Mutating a minibinder against a Rikenellaceae Rieske domain protein

The target was a Rieske domain-containing protein from Rikenellaceae, possibly a single domain of a longer chain.

Target sequence: MKTRSAIIAIAVLSFLGCAKEEKPVLPQTMVNLAISLTDPSYILLQNPLTAAKVSYFNALPVGYLGNGVIIVNTGTGYNAFDATCTNQDRKSITIVDQFFGECPVCKTRYNLLNGYAEGKGNLHLQRYNVTPNGNTLYVHN

The binder was a helical miniprotein of 69 residues.

Starting sequence: DEEREMYRRIIRAALEEQGMPYKALGRTLLAAIEKNAGDEELARYYRNLYAALLDEAEEYRRRYGPPPQ

The predicted pose of the binder on its target:
């Protein structure tokens, strides 16, 4: 394809793809964290089916509205989610019962293994990428 | 009850969405219980997950025969 035609065709395909892809659940937020699994705050994540919330990185709040990022050991790898409630409240969810997120206002619960809300009509949590390297987890979008 | 069903949902997600074989998940949970014996809350968490795994495996066997590896 010619460069201009490829750009237009890609843009058209992108519109069609965007119309079929899952909508973003939160406004775009830059996330770029490096988390040490030997840090006492995060050593729990060496255990399968555990979750920890990162509220600060380099002394700055992280995640959308500074609500934090939740990192999960899935037993086979790691997932990460913005801690912002995707219902109406945009409040920071807390980790309850070891492996669920719960909004303190609307009480929506999220299964932290996959970020899905319990109950119909609720959006899932915003996901971020996790790249493990040795004892460090890089969490990024 | 509600608490037991909560652990079963975690187990189903681990088996189905993360693709963990039943026996590998069982070994992982038993190892986690032993590793965390000094942390009663965490060891109890893994014991509850292990019990839920056994419940899921028994239901699977009743419906479909022995679960896959």
């Amino acid at each position: 394809m010619k460069t201009r035609s490829a750009i237009i065709a890609i843009a058209v395909l992108s519109f069609l793809g965007c119309a079929k892809e899952e909508k973003p659940v939160l406004p775009q937020t830059m996330v770029n964290l490096a988390i040490s699994l030997t840090d006492p705050s995060y050593i729990l994540l060496q255990n399968p089916l555990t979750a920890a919330k990162v509220s600060y990185f380099n002394a700055l709040p992280v995640g959308y509205l500074g609500n934090g990022v939740i990192i999960v050991n899935t037993g086979t790898g790691y997932n990460a989610f913005d801690a912002t409630c995707t219902n109406q409240d945009r409040k920071s969810i807390t980790i309850v019962d070891q492996f669920f997120g719960e909004c303190p206002v609307c009480k929506t619960r999220y299964n932290l293994l996959n970020g899905y809300a319990e109950g119909k009509g609720n959006l899932h949590l915003q996901r971020y990428n996790v790249t493990p390297n040795g004892n460090t987890l890089y969490v990024h979008n | 009850d509600e608490e037991r069903e909560m652990y079963r949902r975690i187990i189903r997600a681990a088996l189905e969405e993360q693709g963990m074989p039943y026996k590998a998940l069982g070994r992982t949970l038993l190892a986690a219980i032993e590793k965390n014996a000094g942390d009663e809350e965490l060891a109890r968490y893994y014991r509850n997950l292990y019990a839920a795994l056994l419940d899921e495996a028994e239901e699977y066997r009743r419906r479909y025969g022995p679960p896959p590896q």

The site on the target was built mostly from strands and loops. It took in L44 and the stretch from N47 to T50, the T74 to T76 loop with N79, the run from D97 to F100, and R109, N111, L113, N114 and E118. All structures and outcomes here came from a computational model and remain unverified predictions. Each design was made from, and compared with, the best one so far, called the reference. Mutations always refer to the binder.

Design 1. N36F was predicted to weaken binding. On the binder's second helix, N36 had hydrogen-bonded to target N47, which a phenylalanine side chain cannot do. That loss may have mattered in the starting sequence, but the variant could not be placed reliably on the target, so the cause stayed uncertain.

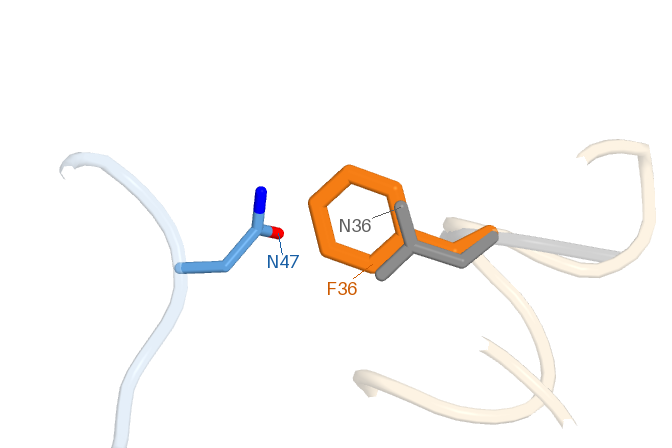
N36F near target N47, with the variant laid onto the earlier pose, the old side chain in gray, the new one in orange and target residues in blue. Only one of the repeated predictions is pictured each time, with dashes for its possible hydrogen bonds; only those that persist from model to model count as bonds in the text.

Design 2. Y46V was predicted to be damaging. From the third helix, the binder's tyrosine had rested against target N47 and P48 and hydrogen-bonded to the P48 backbone. No dependable pose emerged for the variant. Valine is short and lacks a hydroxyl, so it probably could supply neither the reach nor the bond.

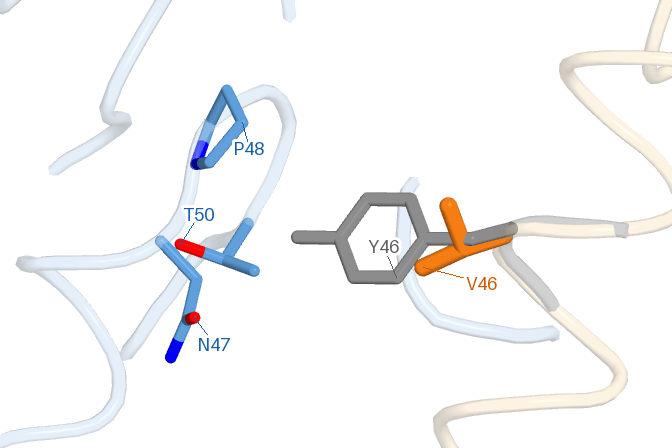
Y46V, laid onto the earlier pose, with target N47, P48 and T50.

Design 3. Q18H was predicted to be tolerated, with no real change in rank, and was not kept. On the first helix, the binder's glutamine had hydrogen-bonded to target T74 and T76 while lying against T74 and L113. Histidine preserved the packing without the bonds, suggesting that these bonds were dispensable here.

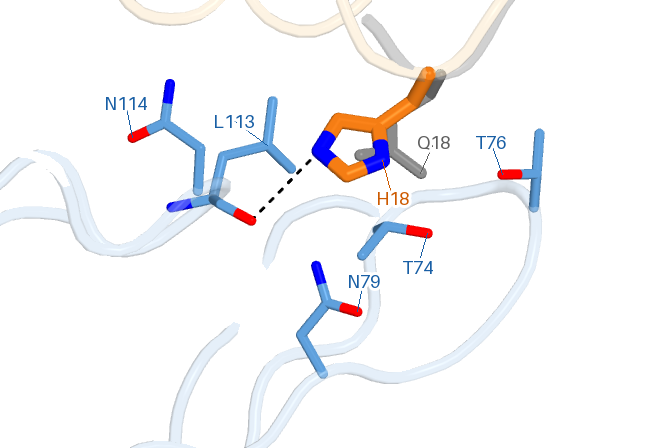
Q18H with target T74, T76, N79, L113 and N114.

Design 4. L49Y ranked lower. The binder's L49, on the third helix, had only grazed the target leucine that happens to share its number. The model found no convincing arrangement with tyrosine there. The larger, more polar side chain may have fitted poorly, though so faint an original contact explained little.

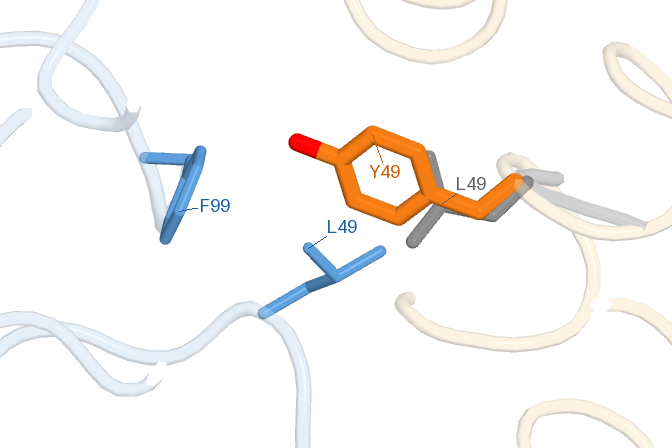
Binder mutation L49Y, laid onto the earlier pose, with target L49 and F99.

Design 5. N36F/N48S was a predicted loss. Binder N48, on the third helix, had made no lasting contact with the target, whereas replacing N36 again removed the group that bonded to target N47. As with N36F alone, the pose was unreliable. The serine offered no rescue, and its own effect could not be read.

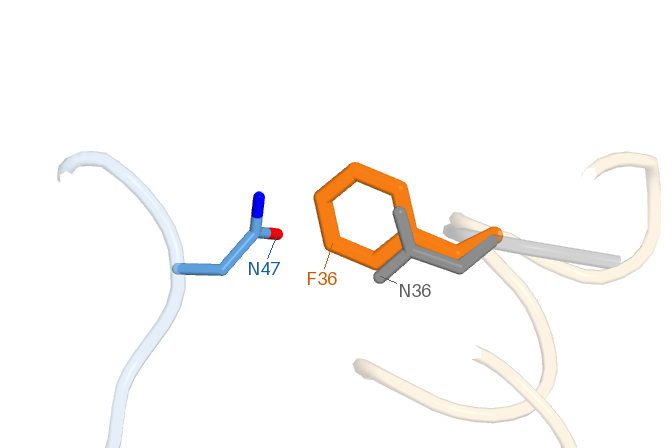
N36F from this pair, laid onto the earlier pose, with target N47.

Design 6. E3K/M6R was predicted to strengthen binding and became the reference. Both positions lie early in the first helix. Binder E3 had had no steady partner, but K3 formed a salt bridge with target D97 and lay against it, as M6 had done before. R6 instead stretched along target F100, R109 and E118, forming a salt bridge with E118 despite the nearby positive charge of R109. Matching two acidic target residues with basic side chains plausibly explained the gain, although the share of each mutation was unknown.

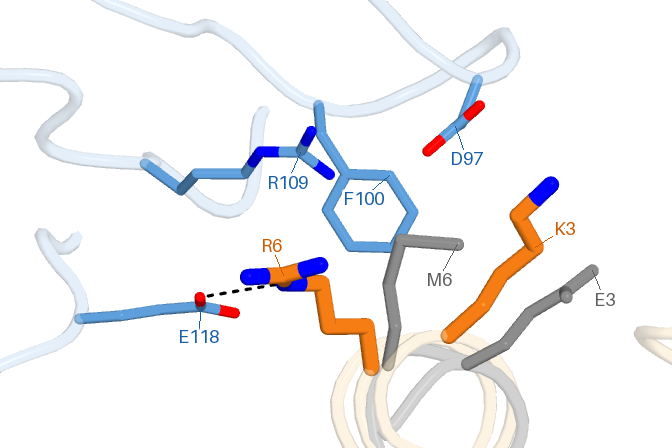
E3K/M6R with target D97, F100, R109 and E118, the old binder laid onto the new pose.

Design 7. E17D/Y45R was predicted to bind more weakly. On the first helix, D17 kept the hydrogen bond that E17 had made to target N114 and also packed against that residue. On the third, Y45 had bonded to the backbone of target L49 and covered Q98 and F99, while R45 only touched and hydrogen-bonded to Q98. Losing the tyrosine's contacts seemed the likelier cause, but neither mutation was tested alone.

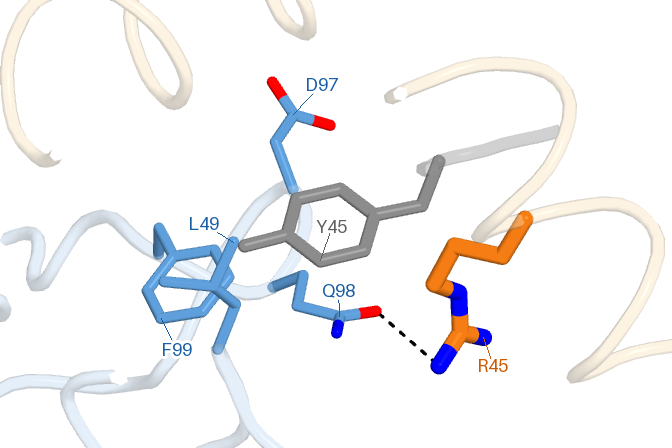
Y45R with target L49, D97, Q98 and F99.

Design 8. Q18E/A32M ranked about level with the reference and was set aside. Binder Q18 by now touched only target L113, and glutamate added packing on T74 and hydrogen bonds to T74 and T76. On the second helix, M32 settled against target P48, which alanine had scarcely reached. However, binder N36 lost its bond to target N47 and binder Y46 its packing on P48, perhaps cancelling the additions.

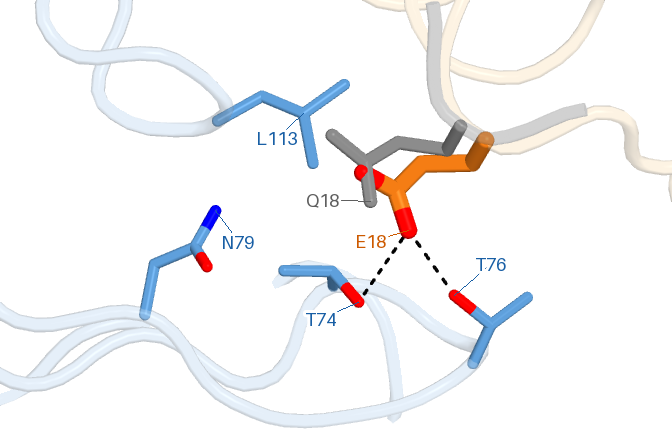
Q18E, made alongside A32M, with target T74, T76, N79 and L113.

Design 9. Q18E/N36F was predicted to be advantageous and became the reference. E18 again bonded to target T74 and T76, whose hydroxyls suit a carboxylate, and packed against T74 and L113. F36 traded the hydrogen bond to target N47 for packing against it, while binder L42 and Y46 lost their packing on target L44 and P48, respectively. N36F had ranked lower in the starting sequence, so its effect apparently depended on context. Perhaps K3, R6 and E18 secured the pose well enough to make the old bond unnecessary. Neither mutation could be credited alone.

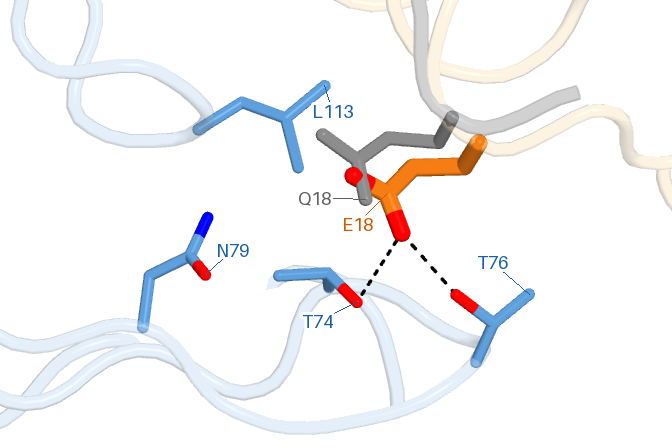
Q18E, made alongside N36F, with target T74, T76, N79 and L113.

Design 10. A32M was a predicted gain and was carried forward in the new reference. The binder's alanine had made no steady contact, whereas methionine reached both target N47 and P48. A long, flexible side chain probably filled space left open beside this loop. The same mutation had brought no net benefit in design 8, where position 36 was still asparagine, so its neighbor may have mattered.

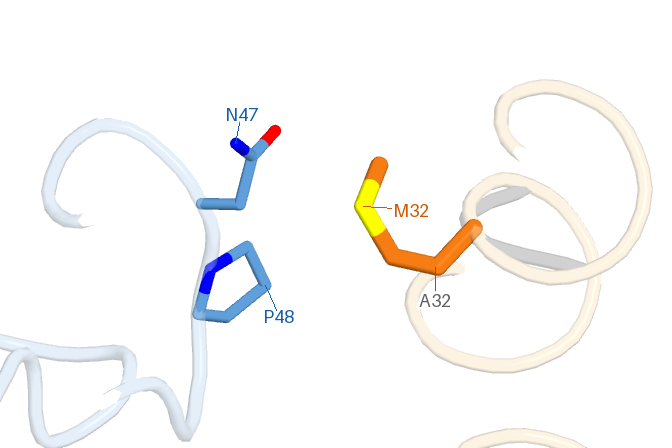
A32M with target N47 and P48, the old binder laid onto the new pose.

Design 11. A14F/Y45H was predicted to weaken binding greatly. On the first helix, A14 had just brushed target L113, and F14 met target L49 instead. H45 retained the tyrosine's contacts with the target L49 backbone, Q98 and F99. Elsewhere, binder Y7 gained a bond to the target D97 backbone and binder E18 packed on T76, but binder A13 left L113, and E17 and E18 lost their bonds to N114 and T74, respectively. The bulky phenylalanine may have displaced the first helix, though a cost from histidine could not be excluded.

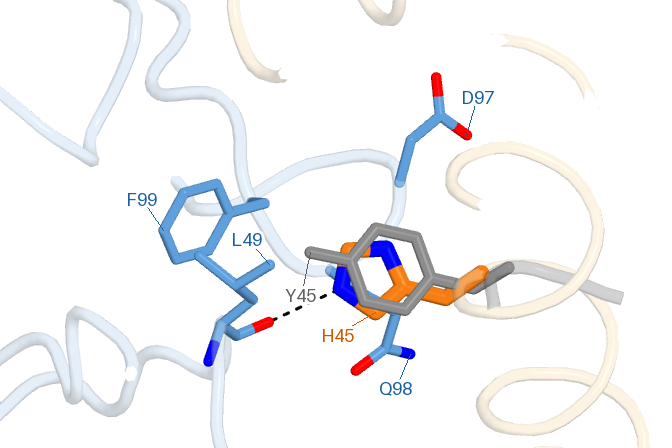
Y45H with target L49, D97, Q98 and F99.

Design 12. R6H ranked far lower. The binder's histidine still lay against target F100, R109 and E118, but the salt bridge to E118 gave way to a hydrogen bond, and binder E18 slipped off target L113. Histidine is shorter than arginine and mostly uncharged. The result suggested that pairing charges with E118 was worth more than relieving any repulsion from R109.

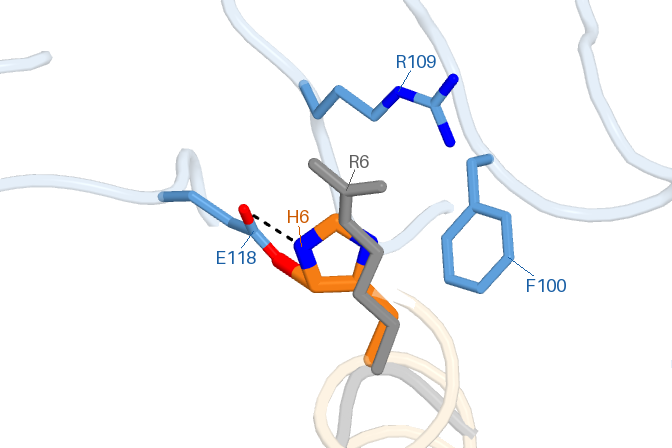
R6H with target F100, R109 and E118.

Design 13. E17Q was predicted to be roughly neutral, leaving the reference unchanged. Binder E17 had hydrogen-bonded to target N114. Glutamine instead bonded to the side chain and backbone of T74, and bonded to and packed on T76. Binder E18 meanwhile lost its bonds to both threonines and its packing on T74, so one residue seemed simply to have taken over from its neighbor.

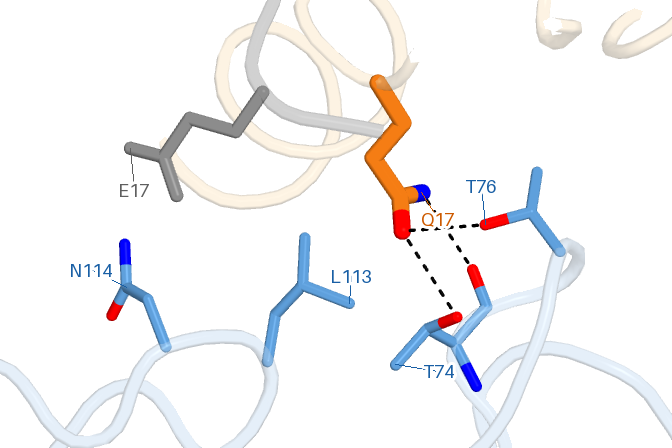
E17Q with target T74, T76, L113 and N114.

Design 14. R6K/I10E was a large predicted loss, and no trustworthy pose was found. Binder R6 had paired with target E118, and I10, one helical turn along, had nestled against target F99 and F100. Lysine kept the positive charge, whereas glutamate put a carboxylate where a hydrophobic side chain had met two aromatic rings. I10E was therefore the stronger suspect, but lysine might also have been a poor substitute for arginine.

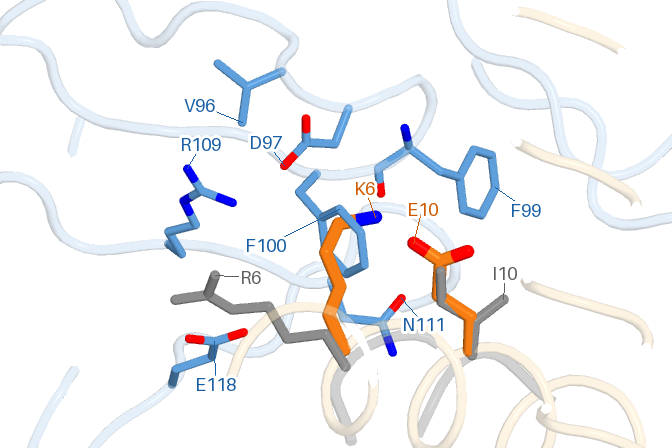
R6K/I10E, laid onto the earlier pose, with target V96, D97, F99, F100, R109, N111 and E118.

Design 15. M20I/Y64F was predicted to be tolerated, with no clear gain, and was not adopted. In the loop after the binder's first helix, isoleucine lay against target G75 and T76 just as methionine had. Position 64, on the third helix, made no steady target contact with either ring. The conserved contacts were consistent with the similar rank.

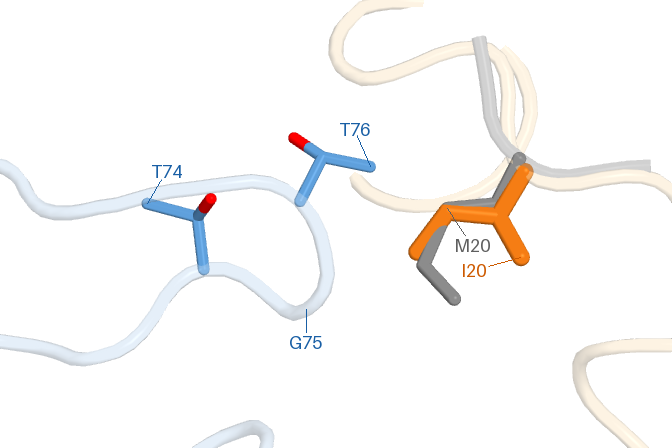
M20I with target T74, G75 and T76.

Design 16. M32F was predicted to be severely damaging. The binder's methionine had fitted against target N47 and P48, and with phenylalanine the model could not settle on a pose. Since alanine and methionine had both been accommodated, the rigid ring was probably too bulky for this space.

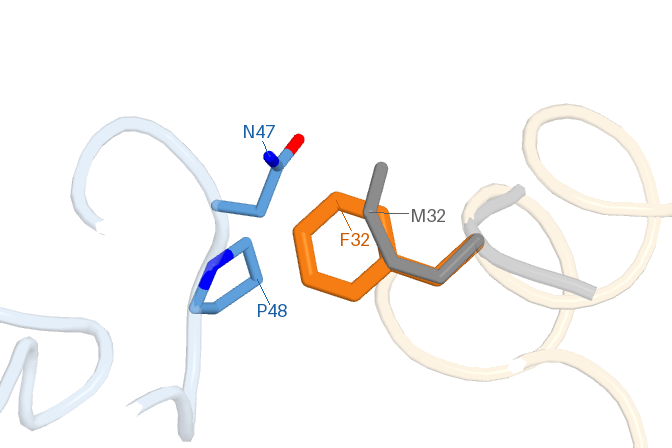
M32F, laid onto the earlier pose, with target N47 and P48.

The best sequence overall was design 10, carrying E3K/M6R/Q18E/A32M/N36F. It ranked far above the starting design, and its interface was predicted with confidence.

Final sequence: DEKRERYRRIIRAALEEEGMPYKALGRTLLAMIEKFAGDEELARYYRNLYAALLDEAEEYRRRYGPPPQ

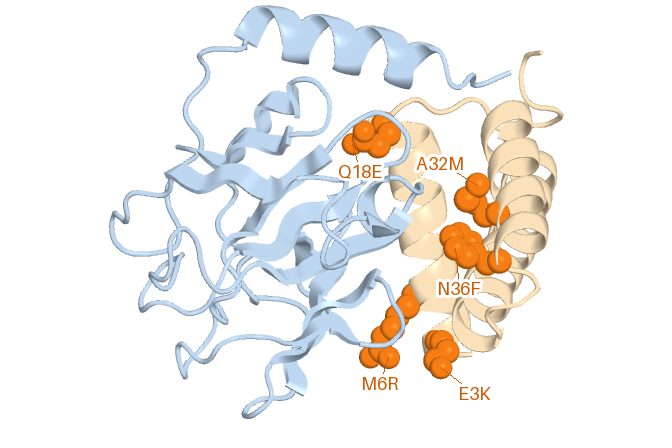
The whole final complex, with the target in pale blue, the binder in pale orange and side chains that differ from the start as orange spheres.

The predictions favored a first helix that offered positive charge to the target's acidic residues, with binder K3 meeting D97 and binder R6 and R9 meeting E118. Beside these, they favored hydrophobic cover for the target's aromatic pair, with binder I10 on F99 and F100 and binder Y7 on F100. Farther along, polar side chains at binder positions 17 and 18 suited target N114, T74 and T76, with some freedom of choice, and either methionine or isoleucine served at position 20.

Around target N47 and P48, the model preferred a flexible methionine at binder position 32, with phenylalanine at 36 only in the company of the other retained mutations. It also favored keeping binder Y45 and Y46, which hydrogen-bonded to the target backbone at L49 and P48, respectively.

The clearest substitutions to avoid, by these predictions, were histidine at binder position 6, phenylalanine at 32, valine at 46 and tyrosine at 49. An acid at 10, a bulky ring at 14 and replacements for Y45 were also suspect, although each was seen only alongside another mutation.